Q: What is the target, and where does the binder sit?

A: The target is IraM, an anti-adapter protein from Enterobacteriaceae. The binder, a nanobody, covers several strands and adjoining loops. All structures and outcomes here come from structure prediction, with no binding measured.

Q: Here are the sequences, each numbered sequentially rather than by an antibody scheme.

Target: MEWKVVETIASPESGTIFCKVETQYGLNYILWLKGDYYVRTGEIITTSNRGILINDRRRRVWIAQAMPFTSIGWMGFKQKNACPRQPARDGSSVHG

Starting nanobody: QVQLVESGGGSVQAGGSLRLSCAASGKTFTLRMLGWFRQAPGKEREGVAALLKVFGLTYYADSVKGRFTVSLDNAKNTVYLQMNSLKPEDTALYYCAAAKLIGAGFFDPEDYDYWGQGTQVTVSA

Predicted complex (target, then binder):
């Protein structure tokens, strides 16, 4: 399975990243990712018997939740995170 | 708290089939990844099959692809492993495992939070 990351929202309090992803079949999901890797727009998440890879590399990332995409749900996340803040230096992204 | 109980193990001749069951109880709504592992005497525990619950995606070790099928009956909170075309090298103690997060590796035991006690599968030549 391949998911293209089309948009990300970071939560500064938890180090959690919400990702809007598109499948190779046109279905969209919102993923709640945890870990120490900041996933960026344009990256490809793949799942196989090799686990979760991001741009074909293993990263310390876990999927804590996944749900079908809805524009209302995503707009809610964006409104909570409409923020001019700059990303953290260590690769974490914070949108407040 | 989650508890896992395997059943369905036994002895079978090569070429035969067995279906393992893993009944989950407790806070099963928190589980997102389900897996089957096996350990033969004198060998390290290895991943066999994994199921990502929300997506319905399944993954298999290369040694069992095409022969084994993992499935979930969500209403019964029961995971199955259908094992067909069994070989003597499939002889092992089989464990059911479950995790609250979908881990970076689907066959890494360290990414699984809960484990059953195991059920023995023996395949004779």
């Amino acid at each position: 399975m391949e998911w293209k990351v089309v948009e990300t929202i970071a939560s500064p309090e938890s180090g959690t990243i919400f990702c809007k992803v598109e499948t190779q079949y046109g279905l969209n999901y919102i993923l709640w990712l945890k870990g120490d890797y900041y996933v960026r727009t344009g990256e490809i998440i793949t799942t196989s018997n090799r686990g979760i890879l991001i741009n074909d590399r293993r990263r310390r990332v876990w999927i804590a939740q996944a749900m079908p995409f809805t524009s209302i749900g995503w707009m809610g996340f964006k409104q909570k995170n409409a923020c001019p803040r700059q990303p953290a230096r260590d690769g974490s992204s914070v949108h407040g | 708290q989650v508890q896992l109980v395997e059943s369905g193990g036994g002895s079978v001749q090569a070429g035969g089939s067995l279906r393992l069951s893993c009944a989950a109880s407790g806070k099963t709504f928190t589980l997102r990844m389900l897996g089957w592992f096996r350990q033969a005497p004198g060998k390290e525990r290895e991943g066999v099959a994994a199921l990502l619950k929300v997506f319905g995606l399944t993954y298999y070790a290369d040694s069992v692809k095409g022969r084994f099928t993992v499935s979930l009956d969500n209403a019964k909170n029961t995971v199955y492993l259908q094992m067909n075309s069994l070989k003597p090298e499939d002889t092992a103690l089989y464990y059911c495992a479950a995790a609250k997060l979908i881990g970076a590796g689907f066959f890494d035991p360290e990414d699984y939070d809960y484990w059953g006690q195991g059920t023995q599968v023996t395949v004779s030549a």

Each trial mutates the baseline, the best nanobody so far. Is complex formation predicted to be favoured or disfavoured by R32Y, Y59D and I102R together?

A: Strongly disfavoured. In the baseline, R32 in CDR1 hydrogen-bonds to target Q65 and the A64 backbone, Y59 in CDR2 hydrogen-bonds to target T47 and lies against T47, S48 and N49, and I102 in CDR3 pairs backbones with target I63. The variant has no reliable placement. New charges at packing positions may be costly, but no single mutation can be blamed.

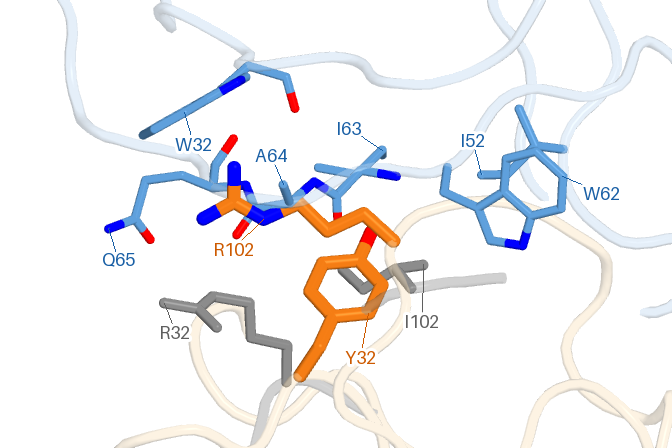
I102R and R32Y, overlaid on the earlier pose near target I63, A64 and Q65, with old side chains gray, new ones orange and target residues blue. The close-ups each come from a single predicted structure, whose polar contacts are dashed; the text goes by what most predictions agree on, which may be fewer bonds.

Q: Is L101M expected to sacrifice binding strength?

A: No, predicted strength improves, and this becomes the baseline. In CDR3, methionine rests against target W62 and A64, just as leucine does. The contacts don't explain the gain, though a flexible, unbranched chain may fit the tryptophan ring better.

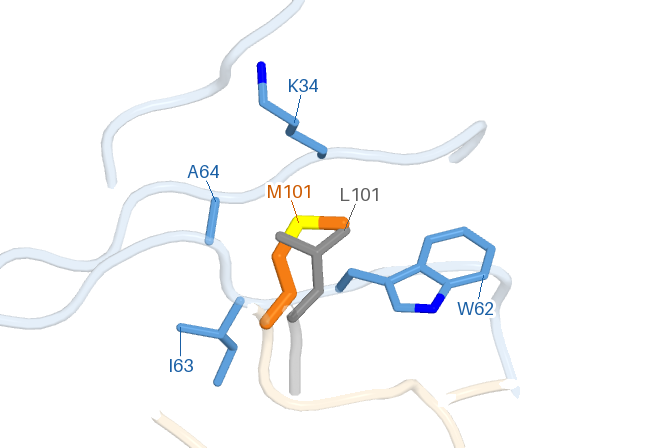
L101M beside target W62 and A64.

Q: Is it correct that L57G is predicted to outperform the baseline?

A: Incorrect; it underperforms. L57 in CDR2 leans on target M1, and glycine has no side chain to do so. Binder F55 picks up M1, but binder V54 loses target A66 and binder F107 loses target N49. Leucine probably helps seat the wider interface.

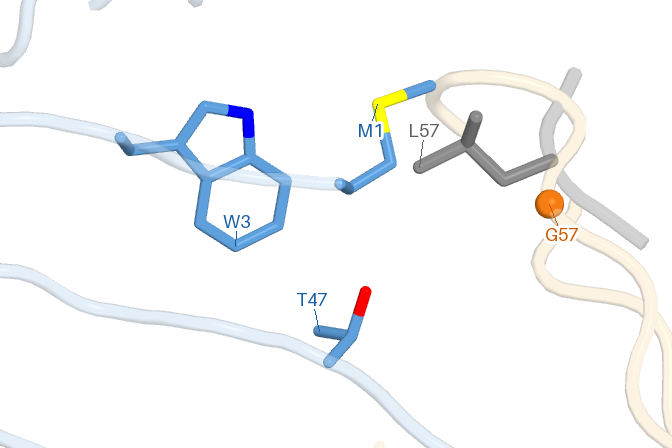
L57G near target M1, W3 and T47.

Q: Is L57Y expected to keep, gain or lose binding?

A: It is likely to lose a great deal. With tyrosine replacing the leucine against target M1, the complex cannot be placed with confidence. Taken with glycine, this suggests room for a medium-sized hydrophobic side chain but not a large ring.

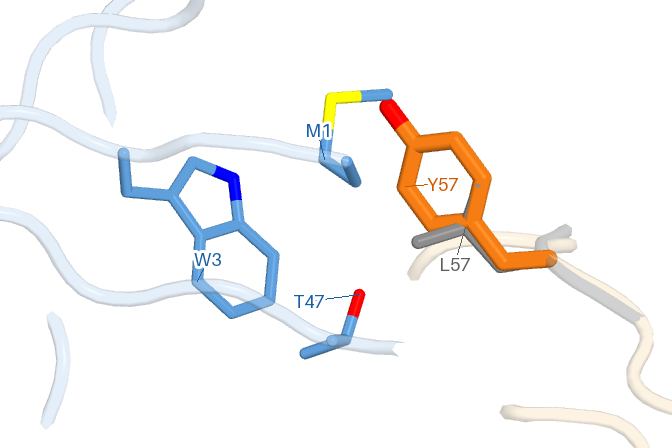
L57Y, overlaid on the earlier pose near target M1, W3 and T47.

Q: Would a variant with L57I, Y59L and G105P lose grip in the model?

A: Yes, its predicted grip loosens sharply, leaving no dependable pose. Isoleucine moves the branch point beside target M1, leucine removes the ring and hydroxyl at target T47, and proline stiffens CDR3 where glycine grazes target G51. Any of these could be responsible.

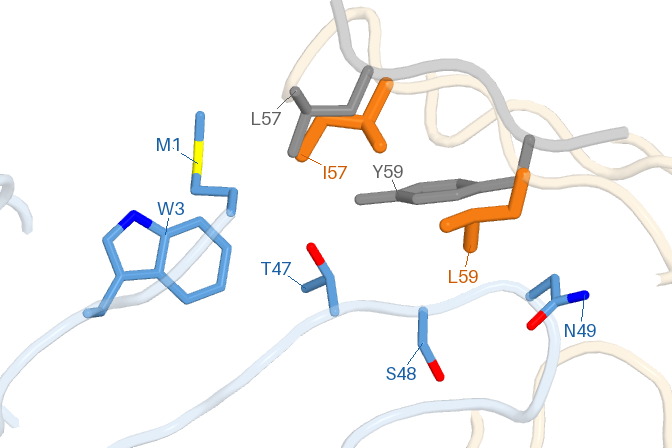
Y59L and L57I near target M1, T47, S48 and N49.

Q: Is predicted binding diminished by F106H?

A: Yes, greatly. F106 in CDR3 lies across target T47, S48, G51 and I52, whereas the histidine variant's position is uncertain. Glycine leaves room for a ring and isoleucine offers a greasy surface, so a smaller, more polar ring probably suits this patch poorly.

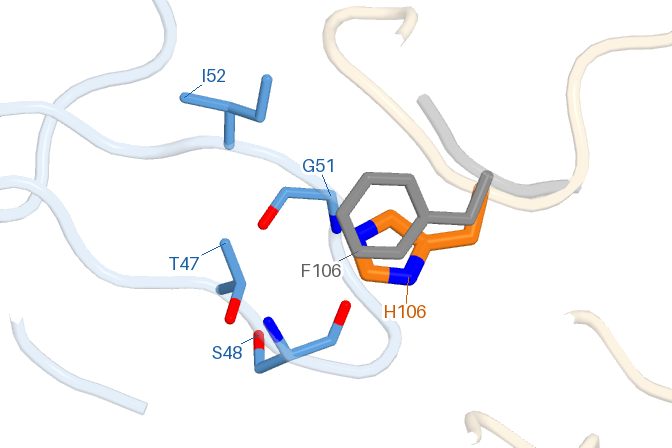
F106H, overlaid on the earlier pose near target T47, S48, G51 and I52.

Q: Is the modelled complex favoured or disfavoured by F55W, L57F and D108S?

A: Heavily disfavoured. F55 in CDR2 nestles among target W3, Y29, L31 and A66, L57 meets target M1, and D108 in CDR3 has no lasting contact. No trustworthy pose emerges for the variant. Enlarging both CDR2 residues may crowd this hydrophobic patch, although D108S cannot be excluded.

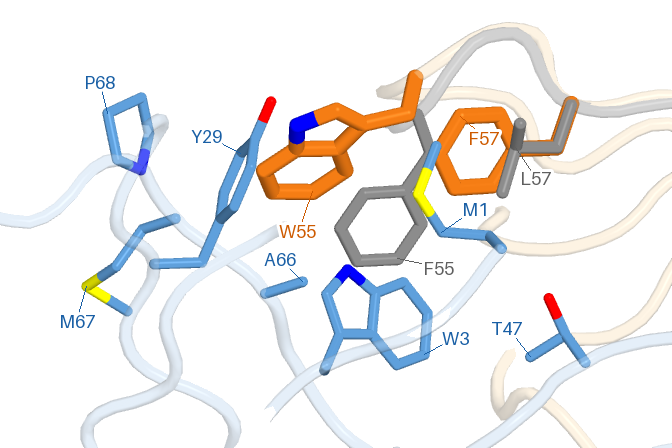
F55W and L57F, overlaid on the earlier pose near target M1, W3, Y29 and A66.

Q: Does I102M sacrifice predicted binding strength?

A: Yes, a large amount. I102 both packs against target I63 and hydrogen-bonds to it, backbone to backbone; with methionine, the placement becomes unreliable. Methionine has the same backbone groups, so isoleucine's particular shape and preference for an extended strand probably support the pairing.

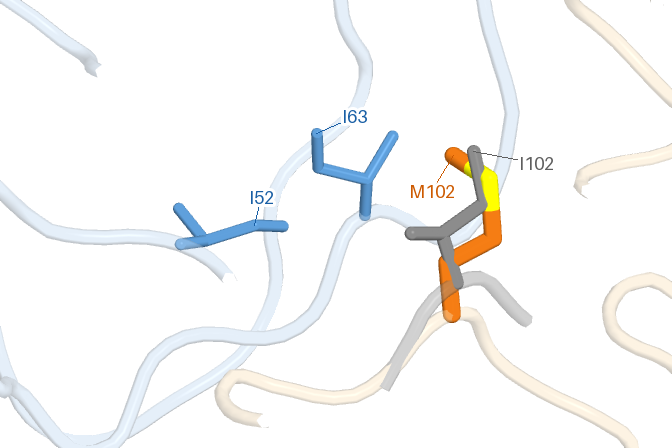
I102M beside target I52 and I63.

Q: Is it correct that Y59F outperforms the baseline in predicted binding?

A: Incorrect; performance is on par, and the baseline keeps tyrosine. The ring still covers target T47 and S48, but the hydrogen bond to T47 goes, as does binder F107's contact with target N49. The hydroxyl appears dispensable.

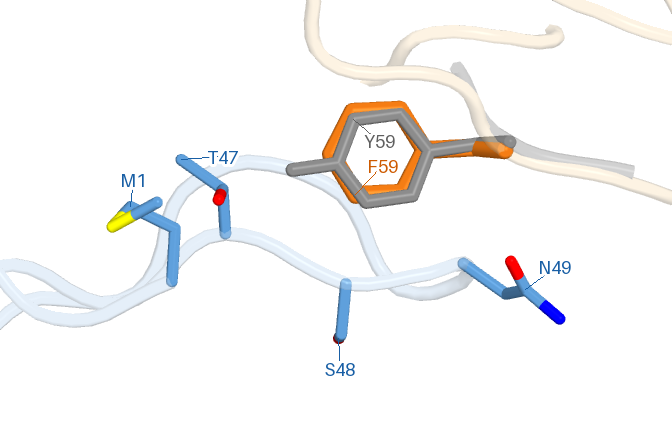
Y59F beside target T47, S48 and N49.

Q: Should F55L, Y59L and I102V together keep, gain or lose binding?

A: They are predicted to lose much of it, with no convincing pose. Each trims a packing side chain: position 55 by target W3 and Y29, 59 by target T47, and 102 by target I63. The lost surface plausibly adds up, but the individual shares are unknown.

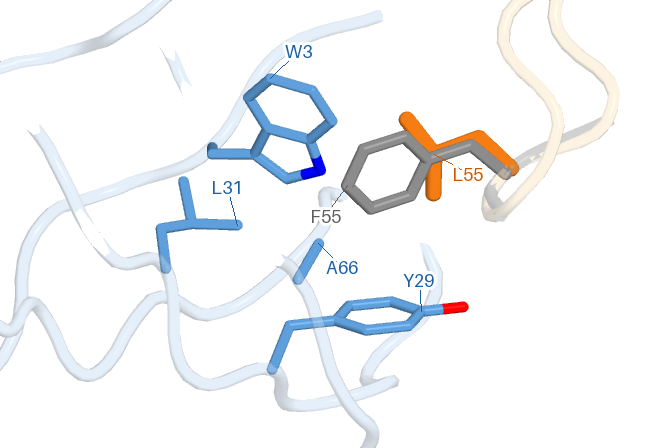
F55L, overlaid on the earlier pose near target W3, Y29, L31 and A66.

Q: If D111E were made, would its predicted grip loosen?

A: No, it would tighten, and D111E joins L101M in the baseline. Both aspartate and glutamate at this CDR3 position hydrogen-bond to target W62, while binder F106 loses touch with target S48. The contacts alone don't account for the gain; the longer chain may reach W62 with less strain.

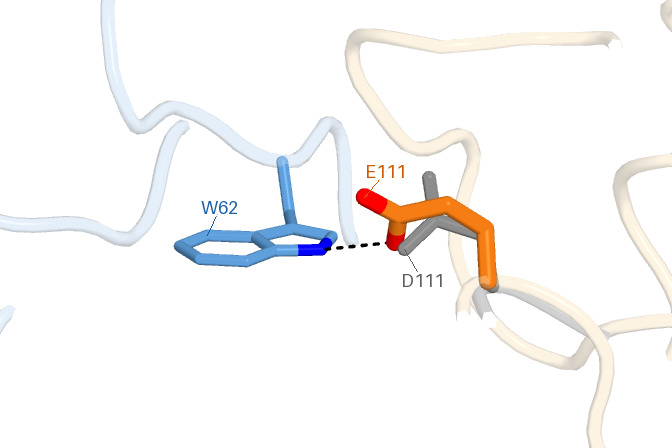
D111E beside target W62.

Q: Is binding expected to be diminished by R32W, F55Y and F107L?

A: Yes, severely, and the variant's placement is doubtful. Tryptophan removes the arginine that bonds to target A64 and Q65, tyrosine adds a hydroxyl near target W3, Y29 and L31, and leucine replaces the CDR3 ring against target N49. This trial cannot separate their effects.

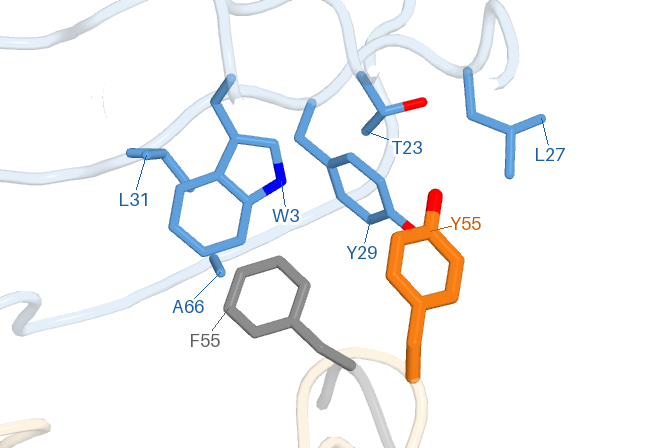
F55Y, overlaid on the earlier pose near target W3, Y29, L31 and A66.

Q: Is complex formation predicted to be favoured or disfavoured by R32L, Y59Q and F106E?

A: Strongly disfavoured, with no secure pose. Leucine cannot make arginine's bonds to target A64 and Q65, glutamine removes the ring over target T47 to N49, and glutamate puts a charge by target I52. That charge fits the suspicion that position 106 dislikes polarity, but all three may contribute.

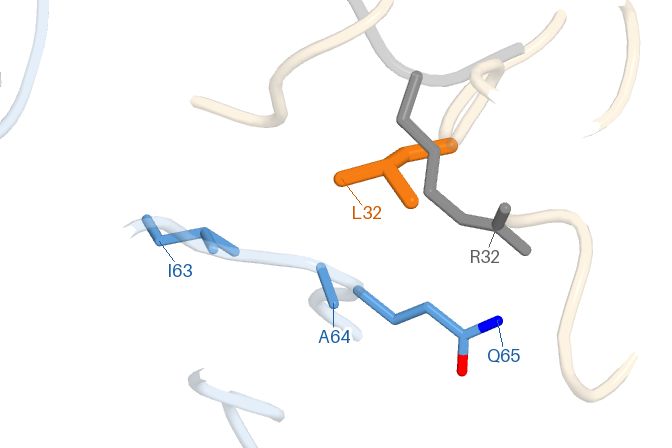
R32L near target I63, A64 and Q65.

Q: Is F107R expected to sacrifice binding strength?

A: Yes, heavily. F107 rests on target N49, and the arginine variant has no well-defined position. Losing the ring may matter, as may bringing a positive charge near target R50.

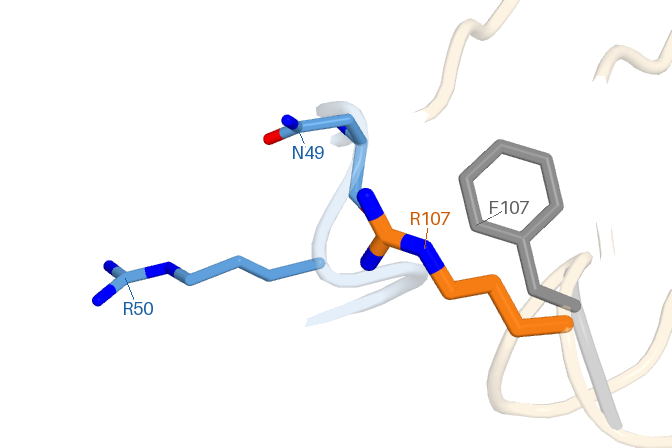
F107R, overlaid on the earlier pose near target N49 and R50.

Q: Is it correct that F107L alone is predicted to outperform the baseline?

A: Incorrect; it underperforms, though less drastically than arginine. Leucine only brushes target N49, so hydrophobicity seems insufficient without the flat ring. Since Y59F loses that contact at no evident cost, the ring may also help shape CDR3.

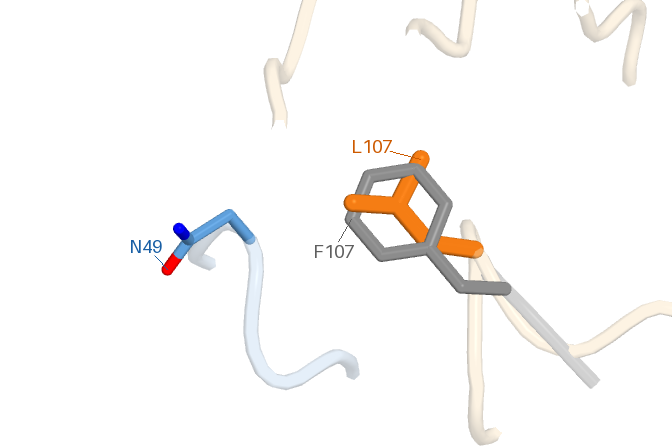
F107L beside target N49.

Q: Are V54P, A104P and E111Q together expected to keep, gain or lose binding?

A: They are likely to gain, and all three are carried forward. In CDR2, P54 only skims target A66, where valine packs. In CDR3, P104 keeps alanine's backbone hydrogen bond with target I52 and shifts its packing from target R58 to W62. Q111 keeps the hydrogen bond to W62 and also lies against it.

Elsewhere, binder Y59 gains a bond to the target T47 backbone and binder F106 regains target S48, while binder R32 loses its bond to target A64. Stiffer loops and fuller coverage of W62 may explain the gain, but no mutation is tested alone.

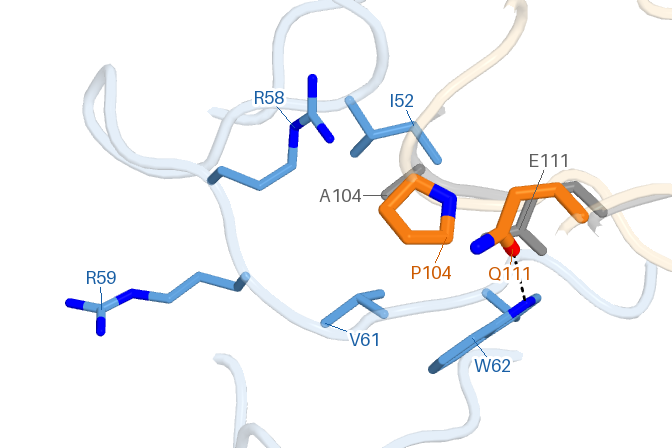
A104P and E111Q near target I52, R58 and W62.

Q: Which design is best overall?

A: The one with V54P, L101M, A104P and D111Q, reached through E111. It is predicted to bind far better than the start, with a confidently modelled interface that also includes a salt bridge from binder D108 to target R58.

Final nanobody: QVQLVESGGGSVQAGGSLRLSCAASGKTFTLRMLGWFRQAPGKEREGVAALLKPFGLTYYADSVKGRFTVSLDNAKNTVYLQMNSLKPEDTALYYCAAAKMIGPGFFDPEQYDYWGQGTQVTVSA

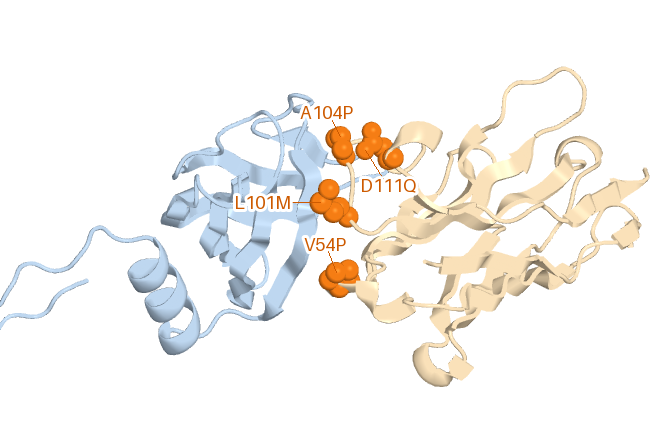
The whole final complex, with the target pale blue, the nanobody pale orange and side chains that differ from the start as orange spheres.

Q: What does this target want from a binder?

A: The predictions favour surrounding target W62, with methionine at binder position 101 and a hydrogen-bonding side chain longer than aspartate at 111. They favour backbone pairing with target I63 and I52, from isoleucine at 102 and from position 104. Prolines at 54 and 104 are supported only together with Q111.

Along target T47 to I52, they favour aromatic rings on the binder: phenylalanine at 106 and 107, and tyrosine or phenylalanine at 59. Leucine at 57 suits target M1. The best design also keeps F55 against target W3, Y29, L31 and A66, and R32 bonded to target Q65, though neither is varied alone.

The predictions argue against polar or charged replacements for the CDR3 rings, leucine at 107, glycine or a bulky ring at 57, and methionine at 102. Shape seems to matter as much as hydrophobicity, since methionine helps at 101 and is very costly one residue along.